# Design review: a minibinder for a bacterial fibronectin type-III domain-containing protein

Target sequence: MNRLILTLAMTATMAALFLPNRAAAQVPPPAKRAKHVRIVEAPQVEMSTDHLTIIRWTTNNPGGSDEHYGVVQYGTDPKDLNKTAKSPIRLNQGHAHTTFRVRVDELEPQTTYYYRVATEESGGRRDPLKSPISKFITPGPGERIPASPQRGRGVQPIARQ

Starting binder, 63 residues: MISRRKQDEMLFVRNAVVTDYGSAEVLKNFTKEELKRMAADMNFTFSEEEIEILLEAIQSYKD

The two are predicted to dock like this:
């Protein structure tokens, strides 16, 4: 449902000048924490440099506190994921699904990292999600791996500059 | 002026915005408030100058 609503809202923003709040139209927000949180879209590297990686995934809406974190537990040994990265998110309680992006920083180039994902409320209460271990390999020094590059270069100025 | 690392971070946010919002029609009216929210959700911090540059790049997206 939320994916269809988000897709229709993205399409409906063809009339961007009357853009409604997509979440408000269709699904009442969940009032309670979900009994189970499931991966709906598997964790993937969205973009990576030699030192920085963005992990993106989607679950059903965990509910509970609006203020949440995406969590990535990671390390170079798949039997010991001894590092943690968190990125904040405010849940859209009107949506059935939530997409998380977590910044994993201070990585070594040309290095294999193993990771699993989790979500939690801002107070630290973990949602009931169990994800499998995944991996990625950082590129070489100074290199970048865009997951889905758009036309143009990063933040190059345009006519206003 | 803007470091290579910061340029990469800005590209990450631009790519995320384009991925989620998808079209030139939508993006031409993308707001500074929405951009600041996306950056915060990815745990990036940008100066006002960097936000202005990034917003312009997003609003200028072509399909």
């Amino acid at each position: 449902m939320n994916r269809l609503i988000l897709t229709l809202a993205m399409t409906a923003t063809m009339a961007a000048l009357f853009l409604p709040n997509r979440a408000a139209a269709q699904v009442p927000p969940p009032a309670k924490r979900a009994k189970h949180v499931r991966i709906v879209e598997a964790p993937q590297v969205e973009m990576s440099t030699d030192h920085l990686t963005i992990i993106r995934w989607t679950t059903n809406n965990p509910g509970g506190s609006d203020e949440h974190y995406g969590v990535v537990q990671y390390g170079t040994d798949p039997k010991d994921l001894n590092k943690t990265a968190k990125s904040p998110i405010r849940l859209n309680q009107g949506h059935a699904h939530t997409t998380f992006r977590v910044r994993v920083d201070e990585l070594e180039p040309q290095t294999t990292y193993y990771y699993r994902v989790a979500t939690e409320e801002s107070g630290g209460r973990r949602d009931p999600l169990k994800s499998p271990i995944s991996k990625f390999i950082t590129p070489g020094p100074g290199e970048r791996i865009p997951a889905s590059p758009q036309r143009g270069r990063g933040v190059q100025p345009i006519a206003r500059q | 002026m803007i470091s290579r690392r910061k340029q990469d971070e800005m590209l990450f946010v631009r790519n995320a915005v384009v991925t989620d919002y998808g079209s030139a029609e939508v993006l031409k009216n993308f707001t500074k408030e929405e951009l600041k929210r996306m950056a915060a959700d990815m745990n990036f911090t940008f100066s006002e100058e960097e936000i202005e540059i990034l917003l312009e790049a997003i609003q200028s997206y072509k399909d």

The site on this bacterial fibronectin type-III domain-containing protein was made up largely of β-strands. The target's Met47, Leu52 and Ile54 formed a hydrophobic patch beside Ser48 and Thr49, with Pro88 nearby. Around it lay charged residues: Arg56, Arg101 and Arg103 on strands, and Asp105 and Arg144 in loops. The starting binder met this surface with helix 1, helix 3 and the loop that followed helix 3.

All structures and outcomes here were computed rather than measured, with each effect obtained by comparing predicted interfaces. Each round made one swap in the template, meaning the best design up to that point.

## Round 1: D41S

According to the model, D41S likely enhanced binding by a large margin. The binder's Asp41, in helix 3, had rested against the target's Ile89. With serine there the binder settled into a different pose, and the new residue only grazed the target's Ser87, Pro88 and Arg101.

Aspartate had formed no salt bridge, despite the target's many arginines. A charged group lying against a hydrophobic side chain gives up water with little in return, so a small neutral residue may have relieved that cost. The light contacts of Ser41 did not by themselves explain so large a gain. D41S was carried forward in the new template.

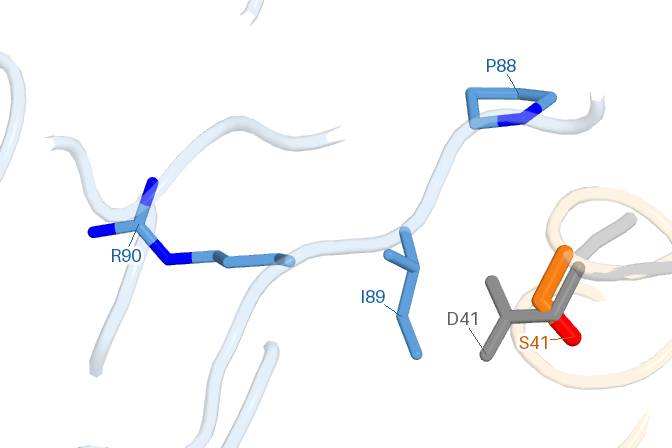
D41S near the target's Pro88, Ile89 and Arg90, with the old side chain in gray, the new one in orange and target residues in blue. In every panel, a dashed line is a polar contact in that particular model; only those that persist from model to model count as bonds in the text.

## Round 2: N15A

With N15A, predicted binding moved downward. In the template, Asn15 of helix 1 lay against the target's Met47 and Val155. Alanine kept the Met47 contact but no longer reached Val155, and the pose shifted. Although asparagine is polar, its contribution here seems to have been to fill space, which a methyl group did less well. The template kept Asn15.

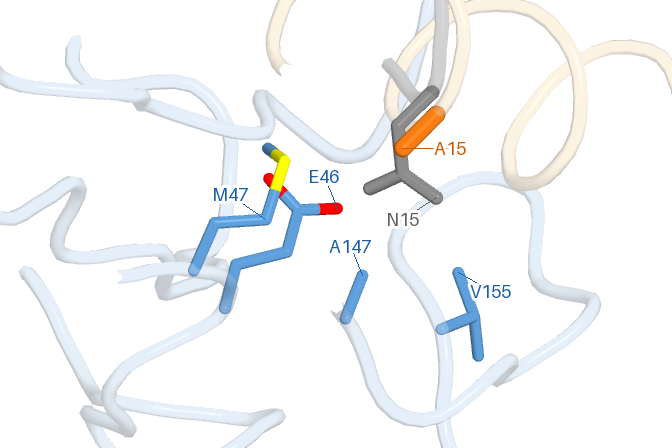
N15A beside the target's Glu46, Met47, Ala147 and Val155.

## Round 3: A16M

The A16M variant lost a great deal of predicted affinity. The binder's Ala16, in helix 1, had sat directly against the target's Arg101. With methionine, the model could not place the binder reliably, so there were no new contacts to interpret. A helix that approaches closely enough for alanine to touch the target may leave no room for a long side chain, even a flexible one. The swap was dropped.

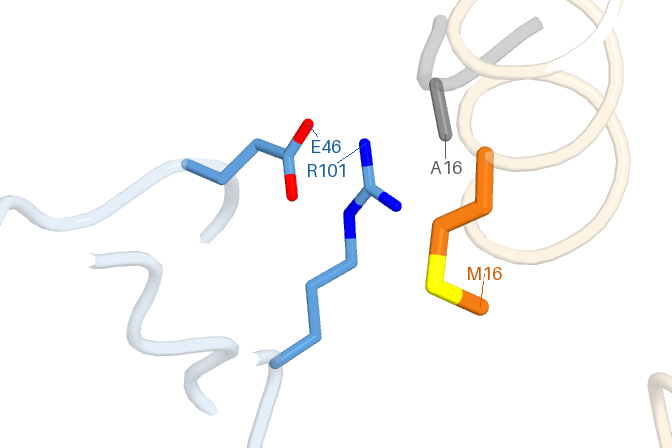
A16M with the target's Glu46 and Arg101.

## Round 4: A16I

Judged against the template, A16I was predicted to bind far more weakly. The snug contact between the binder's Ala16 and the target's Arg101 again gave way to an uncertain placement. Isoleucine is shorter than methionine but branches next to the backbone, putting its bulk just where the helix met the target. The result was consistent with a tight space, and Ala16 stayed.

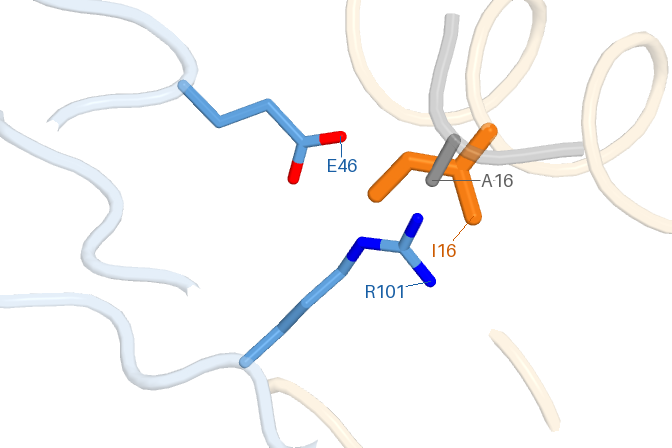
A16I with the target's Glu46 and Arg101.

## Round 5: D63Q

Carrying D63Q, the binder formed a predicted interaction that roughly matched the template's. Position 63 was the binder's last residue, in a terminal loop, and neither aspartate nor glutamine held a lasting contact with the target. The pose moved, but removing this negative charge made no clear difference, as might be expected away from the interface. The template was left unchanged.

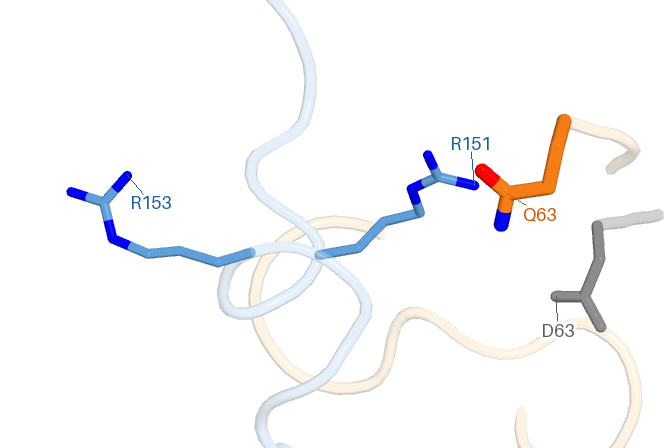
D63Q with the target's Arg151 and Arg153.

## Round 6: A16K

The computed effect of A16K was strongly unfavorable for binding. Lysine still lay against the target's Arg101, as alanine had, but the binder shifted and helix 1 lost contacts further along. Its Asp8 came away from the target's Thr49, and its Leu11 from Met47. Its Arg5 also moved away from the like-charged Arg103 of the target, which did not make up for those losses.

Placing a positive charge beside Arg101 may have added to the penalty. However, uncharged methionine and isoleucine had also fared very poorly, so size was the simplest explanation for all three. The template retained alanine.

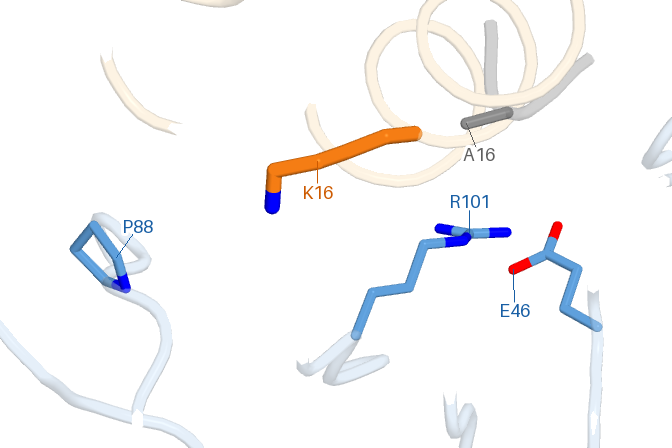
A16K near the target's Glu46, Pro88 and Arg101.

## Round 7: T19E

By the model's account, T19E likely diminished binding severely. The binder's Thr19, in helix 1, had rested against the target's Arg151, and the glutamate variant had no dependable pose.

An acid might have seemed a natural partner for this arginine-rich area, but a salt bridge needs suitable geometry as well as opposite charges. Glutamate is longer than threonine and would have sat next to the binder's own Asp20, so crowding or repulsion was possible. The contacts could not settle the cause. Thr19 remained.

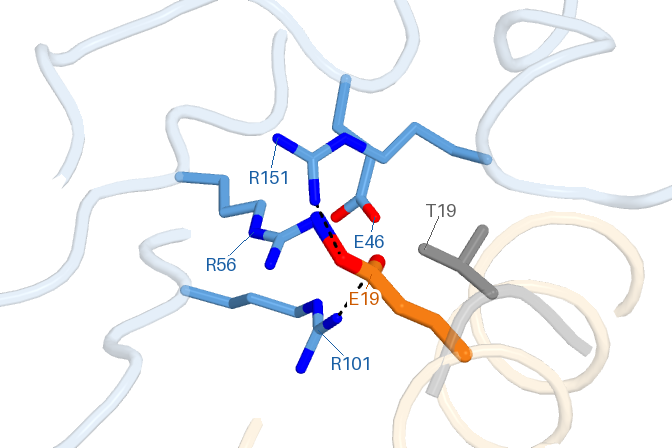
T19E among the target's Glu46, Arg56, Arg101 and Arg151.

## Round 8: R37F

Predicted binding went down with R37F. The binder's Arg37, in helix 3, had no persistent partner on the target, and phenylalanine only brushed the target's Arg90. The pose shifted, and the binder's Arg5 gained a hydrogen bond to the target's His51.

These added contacts did not explain the decline. Arginine favors helices and suits exposed positions, so trading it for an aromatic ring with little to bury against may have unsettled helix 3. The swap was not kept.

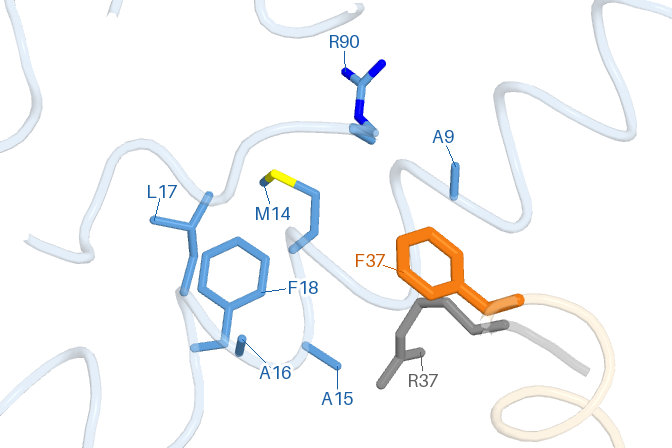
R37F with the target's Met14, Leu17, Phe18 and Arg90.

## Round 9: M38Y

The M38Y variant suffered a large loss of predicted affinity. The binder's Met38, in helix 3, had touched the target's Arg101 only lightly, and tyrosine did the same. The differences appeared elsewhere as the pose changed: the binder's Leu11 left the target's Met47, and its Asn43 left Pro88. The hydrogen bond from the binder's Arg5 to the target's His51 appeared again.

A rigid ring in place of a flexible chain may have altered how the binder's helices fitted together, which would account for losses at such separate positions. The template kept Met38.

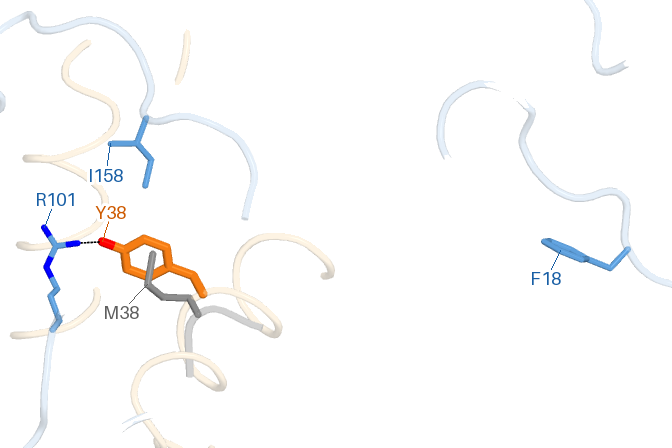
M38Y with the target's Phe18, Arg101 and Ile158.

## Round 10: M42Q

Relative to the template, M42Q sharply reduced modelled binding. The binder's Met42, in helix 3, had nestled against the target's Ile54 and Arg101, whereas the glutamine variant could not be positioned with any certainty.

Glutamine is about as long as methionine, which pointed to polarity as the problem. Methionine suited both isoleucine and the hydrocarbon stem of arginine, while an amide in that spot would probably have been buried without hydrogen-bond partners. Met42 was retained.

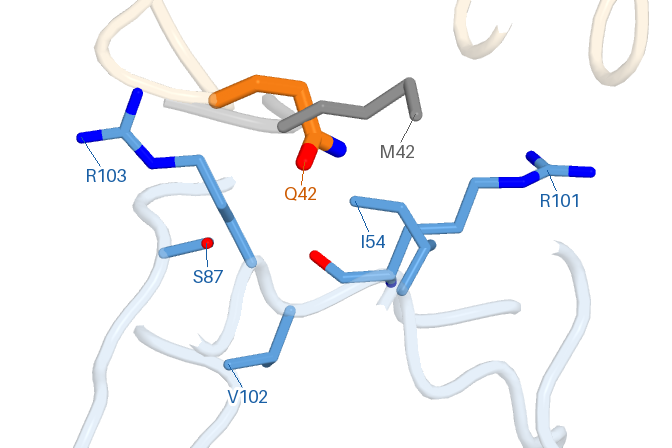
M42Q, with the variant laid onto the template's pose, near the target's Ile54, Arg101 and Arg103.

## Round 11: F12D

With F12D, the binder's predicted interaction was far weaker than the template's. Phe12 of helix 1 had covered the target's Met47, Ser48, Thr49, Leu52 and Ile54. With aspartate, the model found no trustworthy arrangement of the complex. The swap removed a broad nonpolar surface and pointed a charge at the hydrophobic patch, either of which could have been costly. It was discarded.

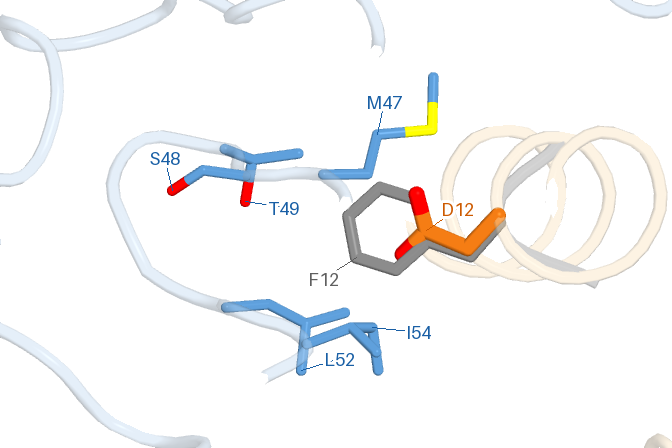
F12D, with the variant laid onto the template's pose, facing the target's Met47, Ser48, Thr49, Leu52 and Ile54.

## Round 12: D8F

D8F came out as highly unfavorable for predicted binding. The binder's Asp8, in helix 1, had lain against the target's Thr49 and formed a salt bridge with its Arg144. The phenylalanine variant yielded no reliable pose. The ring could offer no hydrogen bond to the arginine, and it was probably too bulky for the space beside Thr49. The template stayed as it was.

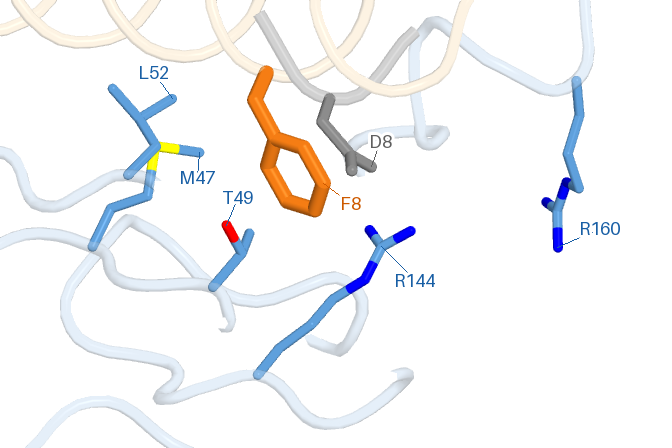
D8F near the target's Met47, Thr49, Leu52 and Arg144.

## Round 13: Y61Q

The model suggested that Y61Q had essentially no effect on binding. The binder's Tyr61, in the terminal loop, had made only glancing contact with the target's Arg153 and Gly154. Glutamine made no lasting contact, and the pose shifted. The ring's light touch on a target loop was apparently worth little. With nothing gained, Tyr61 stayed.

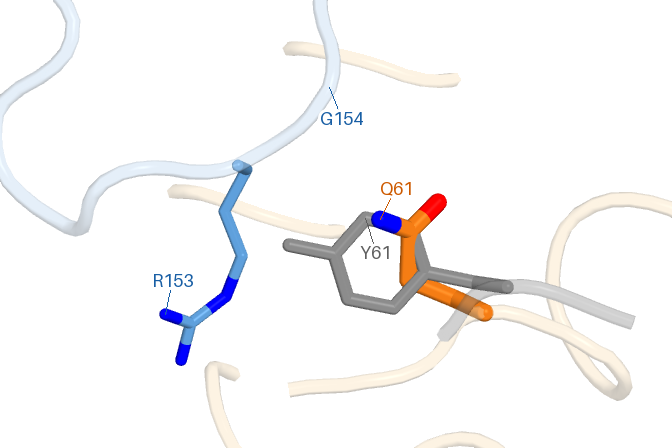
Y61Q beside the target's Arg153 and Gly154.

## Round 14: L54K

For L54K, the direction of predicted binding was steeply downward. The binder's Leu54, in helix 4, had just skimmed the target's Ile158, and lysine had no regular target partner. In the altered pose, the binder's Arg14 gained a hydrogen bond to the backbone of the target's Gln150, and its Val18 met that same residue. The backbone of the binder's Ala16 also bonded to the target's Arg101.

The contacts did not account for so large a drop. Leucine may have supported the binder's own fold, or the added positive charge may have suited this arginine-rich target poorly. The swap was set aside.

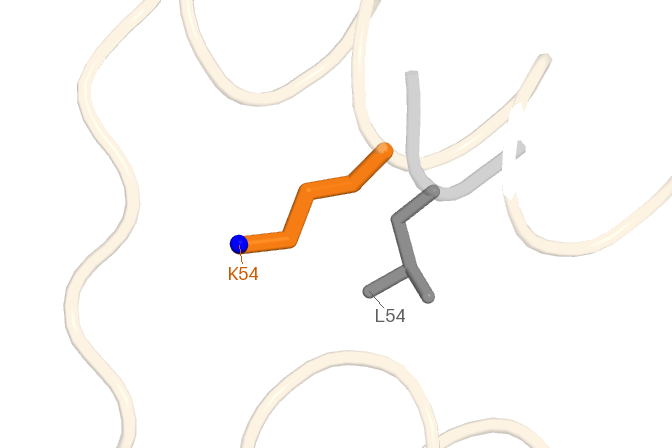
L54K, with the old binder laid onto the new pose and no target residue close enough to be drawn.

## Round 15: S41G

The S41G variant lost affinity in the prediction. Glycine grazed the same target residues as serine, namely Ser87, Pro88 and Arg101, although the pose moved, so the contacts offered no explanation. Glycine makes a backbone more flexible and may have loosened this part of helix 3. Together with round 1, this suggested that position 41 benefited from a small, neutral side chain more than from having none. Ser41 remained in the template.

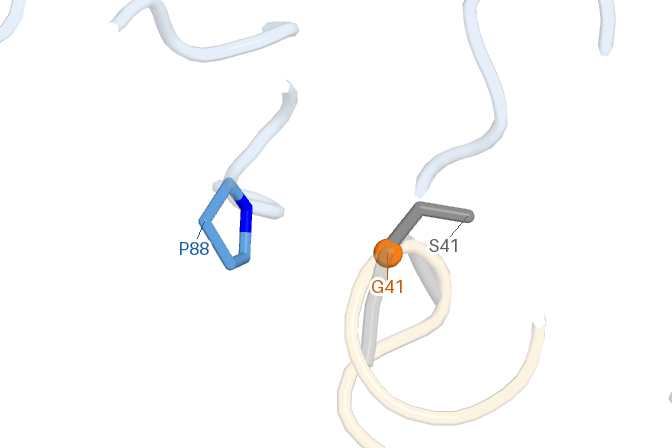
S41G, with the old binder laid onto the new pose, beside the target's Pro88.

## Round 16: D8N

Compared with the template, D8N conferred improved predicted binding. Asparagine kept the contact that the binder's Asp8 had made with the target's Thr49, and a hydrogen bond to Arg144 replaced the salt bridge. As the pose adjusted, the binder's Leu11 gained the target's Pro149 while losing Met47. Its Phe12 reached the target's Arg144, and its Arg14 formed a hydrogen bond to the backbone of the target's Gln150.

The negative charge was therefore dispensable in the model. Unlike phenylalanine, asparagine preserved the size and polarity of aspartate, and it may have been easier to bury beside the hydrophobic patch. D8N joined D41S in the template.

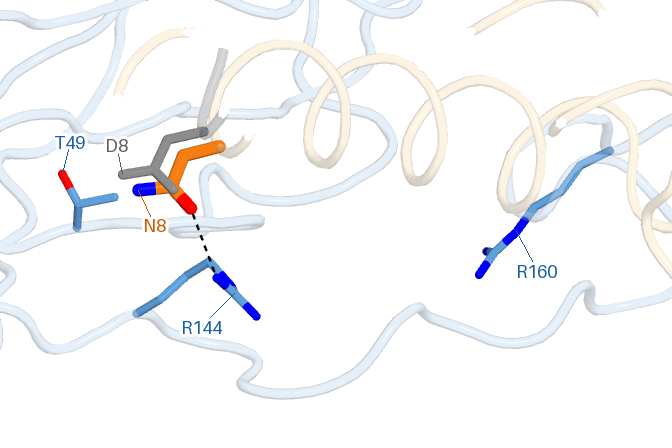
D8N with the target's Thr49, Arg144 and Arg160.

## Round 17: F12M

Carrying F12M, the binder formed a stronger predicted interaction than the template did. The binder's Phe12 had touched the target's Met47, Ser48, Thr49, Leu52, Ile54 and Arg144. Methionine gave up Thr49 and Arg144 but held on to the rest, including the hydrophobic patch. Hydrogen bonds from the binder's Arg14 and Tyr61 to the target's backbone, at Gln150 and Gly152 respectively, were also lost.

The gain thus came without added contacts, and its cause was uncertain. A flexible chain may have fitted the patch more comfortably than a rigid ring. Read alongside F12D, the result suggested that this position needed hydrophobic character but not an aromatic group. F12M was kept.

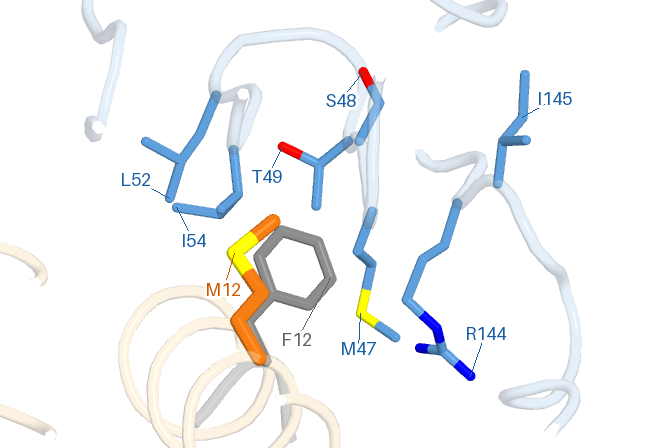
F12M against the target's Met47, Ser48, Thr49, Leu52, Ile54 and Arg144.

## The final design and what the target favored

The best design overall combined D41S, D8N and F12M. It was predicted to bind far better than the starting binder, and its interface was modelled with confidence.

Final sequence: MISRRKQNEMLMVRNAVVTDYGSAEVLKNFTKEELKRMAASMNFTFSEEEIEILLEAIQSYKD

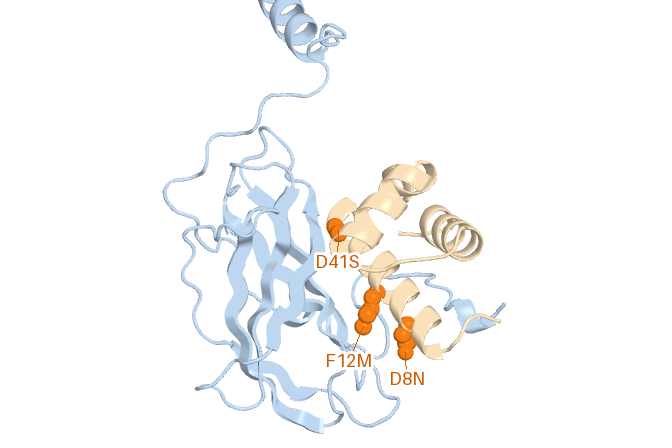
The whole final complex, with the target in pale blue, the binder in pale orange and the side chains that differ from the start as orange spheres.

The predictions favored nonpolar cover for the target's Met47, Leu52 and Ile54. In the final model this came chiefly from the binder's Leu11, back in contact with Met47, together with Met12, Met42 and Phe44. Methionine was the preferred residue among those tried at both 12 and 42. Asn15 added contact with the target's Met47 and Pro149.

Around that patch, the predictions favored compact residues: asparagine at binder position 8 facing the target's Arg144, alanine at 16 against Arg101, and serine at 41. The binder's Asp20 formed salt bridges with the target's Arg56 and Arg101, and its Arg5 with Asp105. Its Asn43 made hydrogen bonds involving the backbone with the target's Lys86 and Arg103. These interactions, like those of Leu11 and Phe44, were never tested by a swap at those positions.

The predictions disfavored a charge at binder position 12, an amide at 42, larger residues at 16, aromatic rings at 8, 37 and 38, and trimming 15 or 41 further. They also argued for keeping Thr19 and Leu54, while swaps at 61 and 63 made little difference. Despite the target's many arginines, adding an acid at 12 or 19 lowered predicted binding, and removing one at 8 or 41 raised it. On this surface the predictions favored close fit and hydrophobic cover over simply matching charge.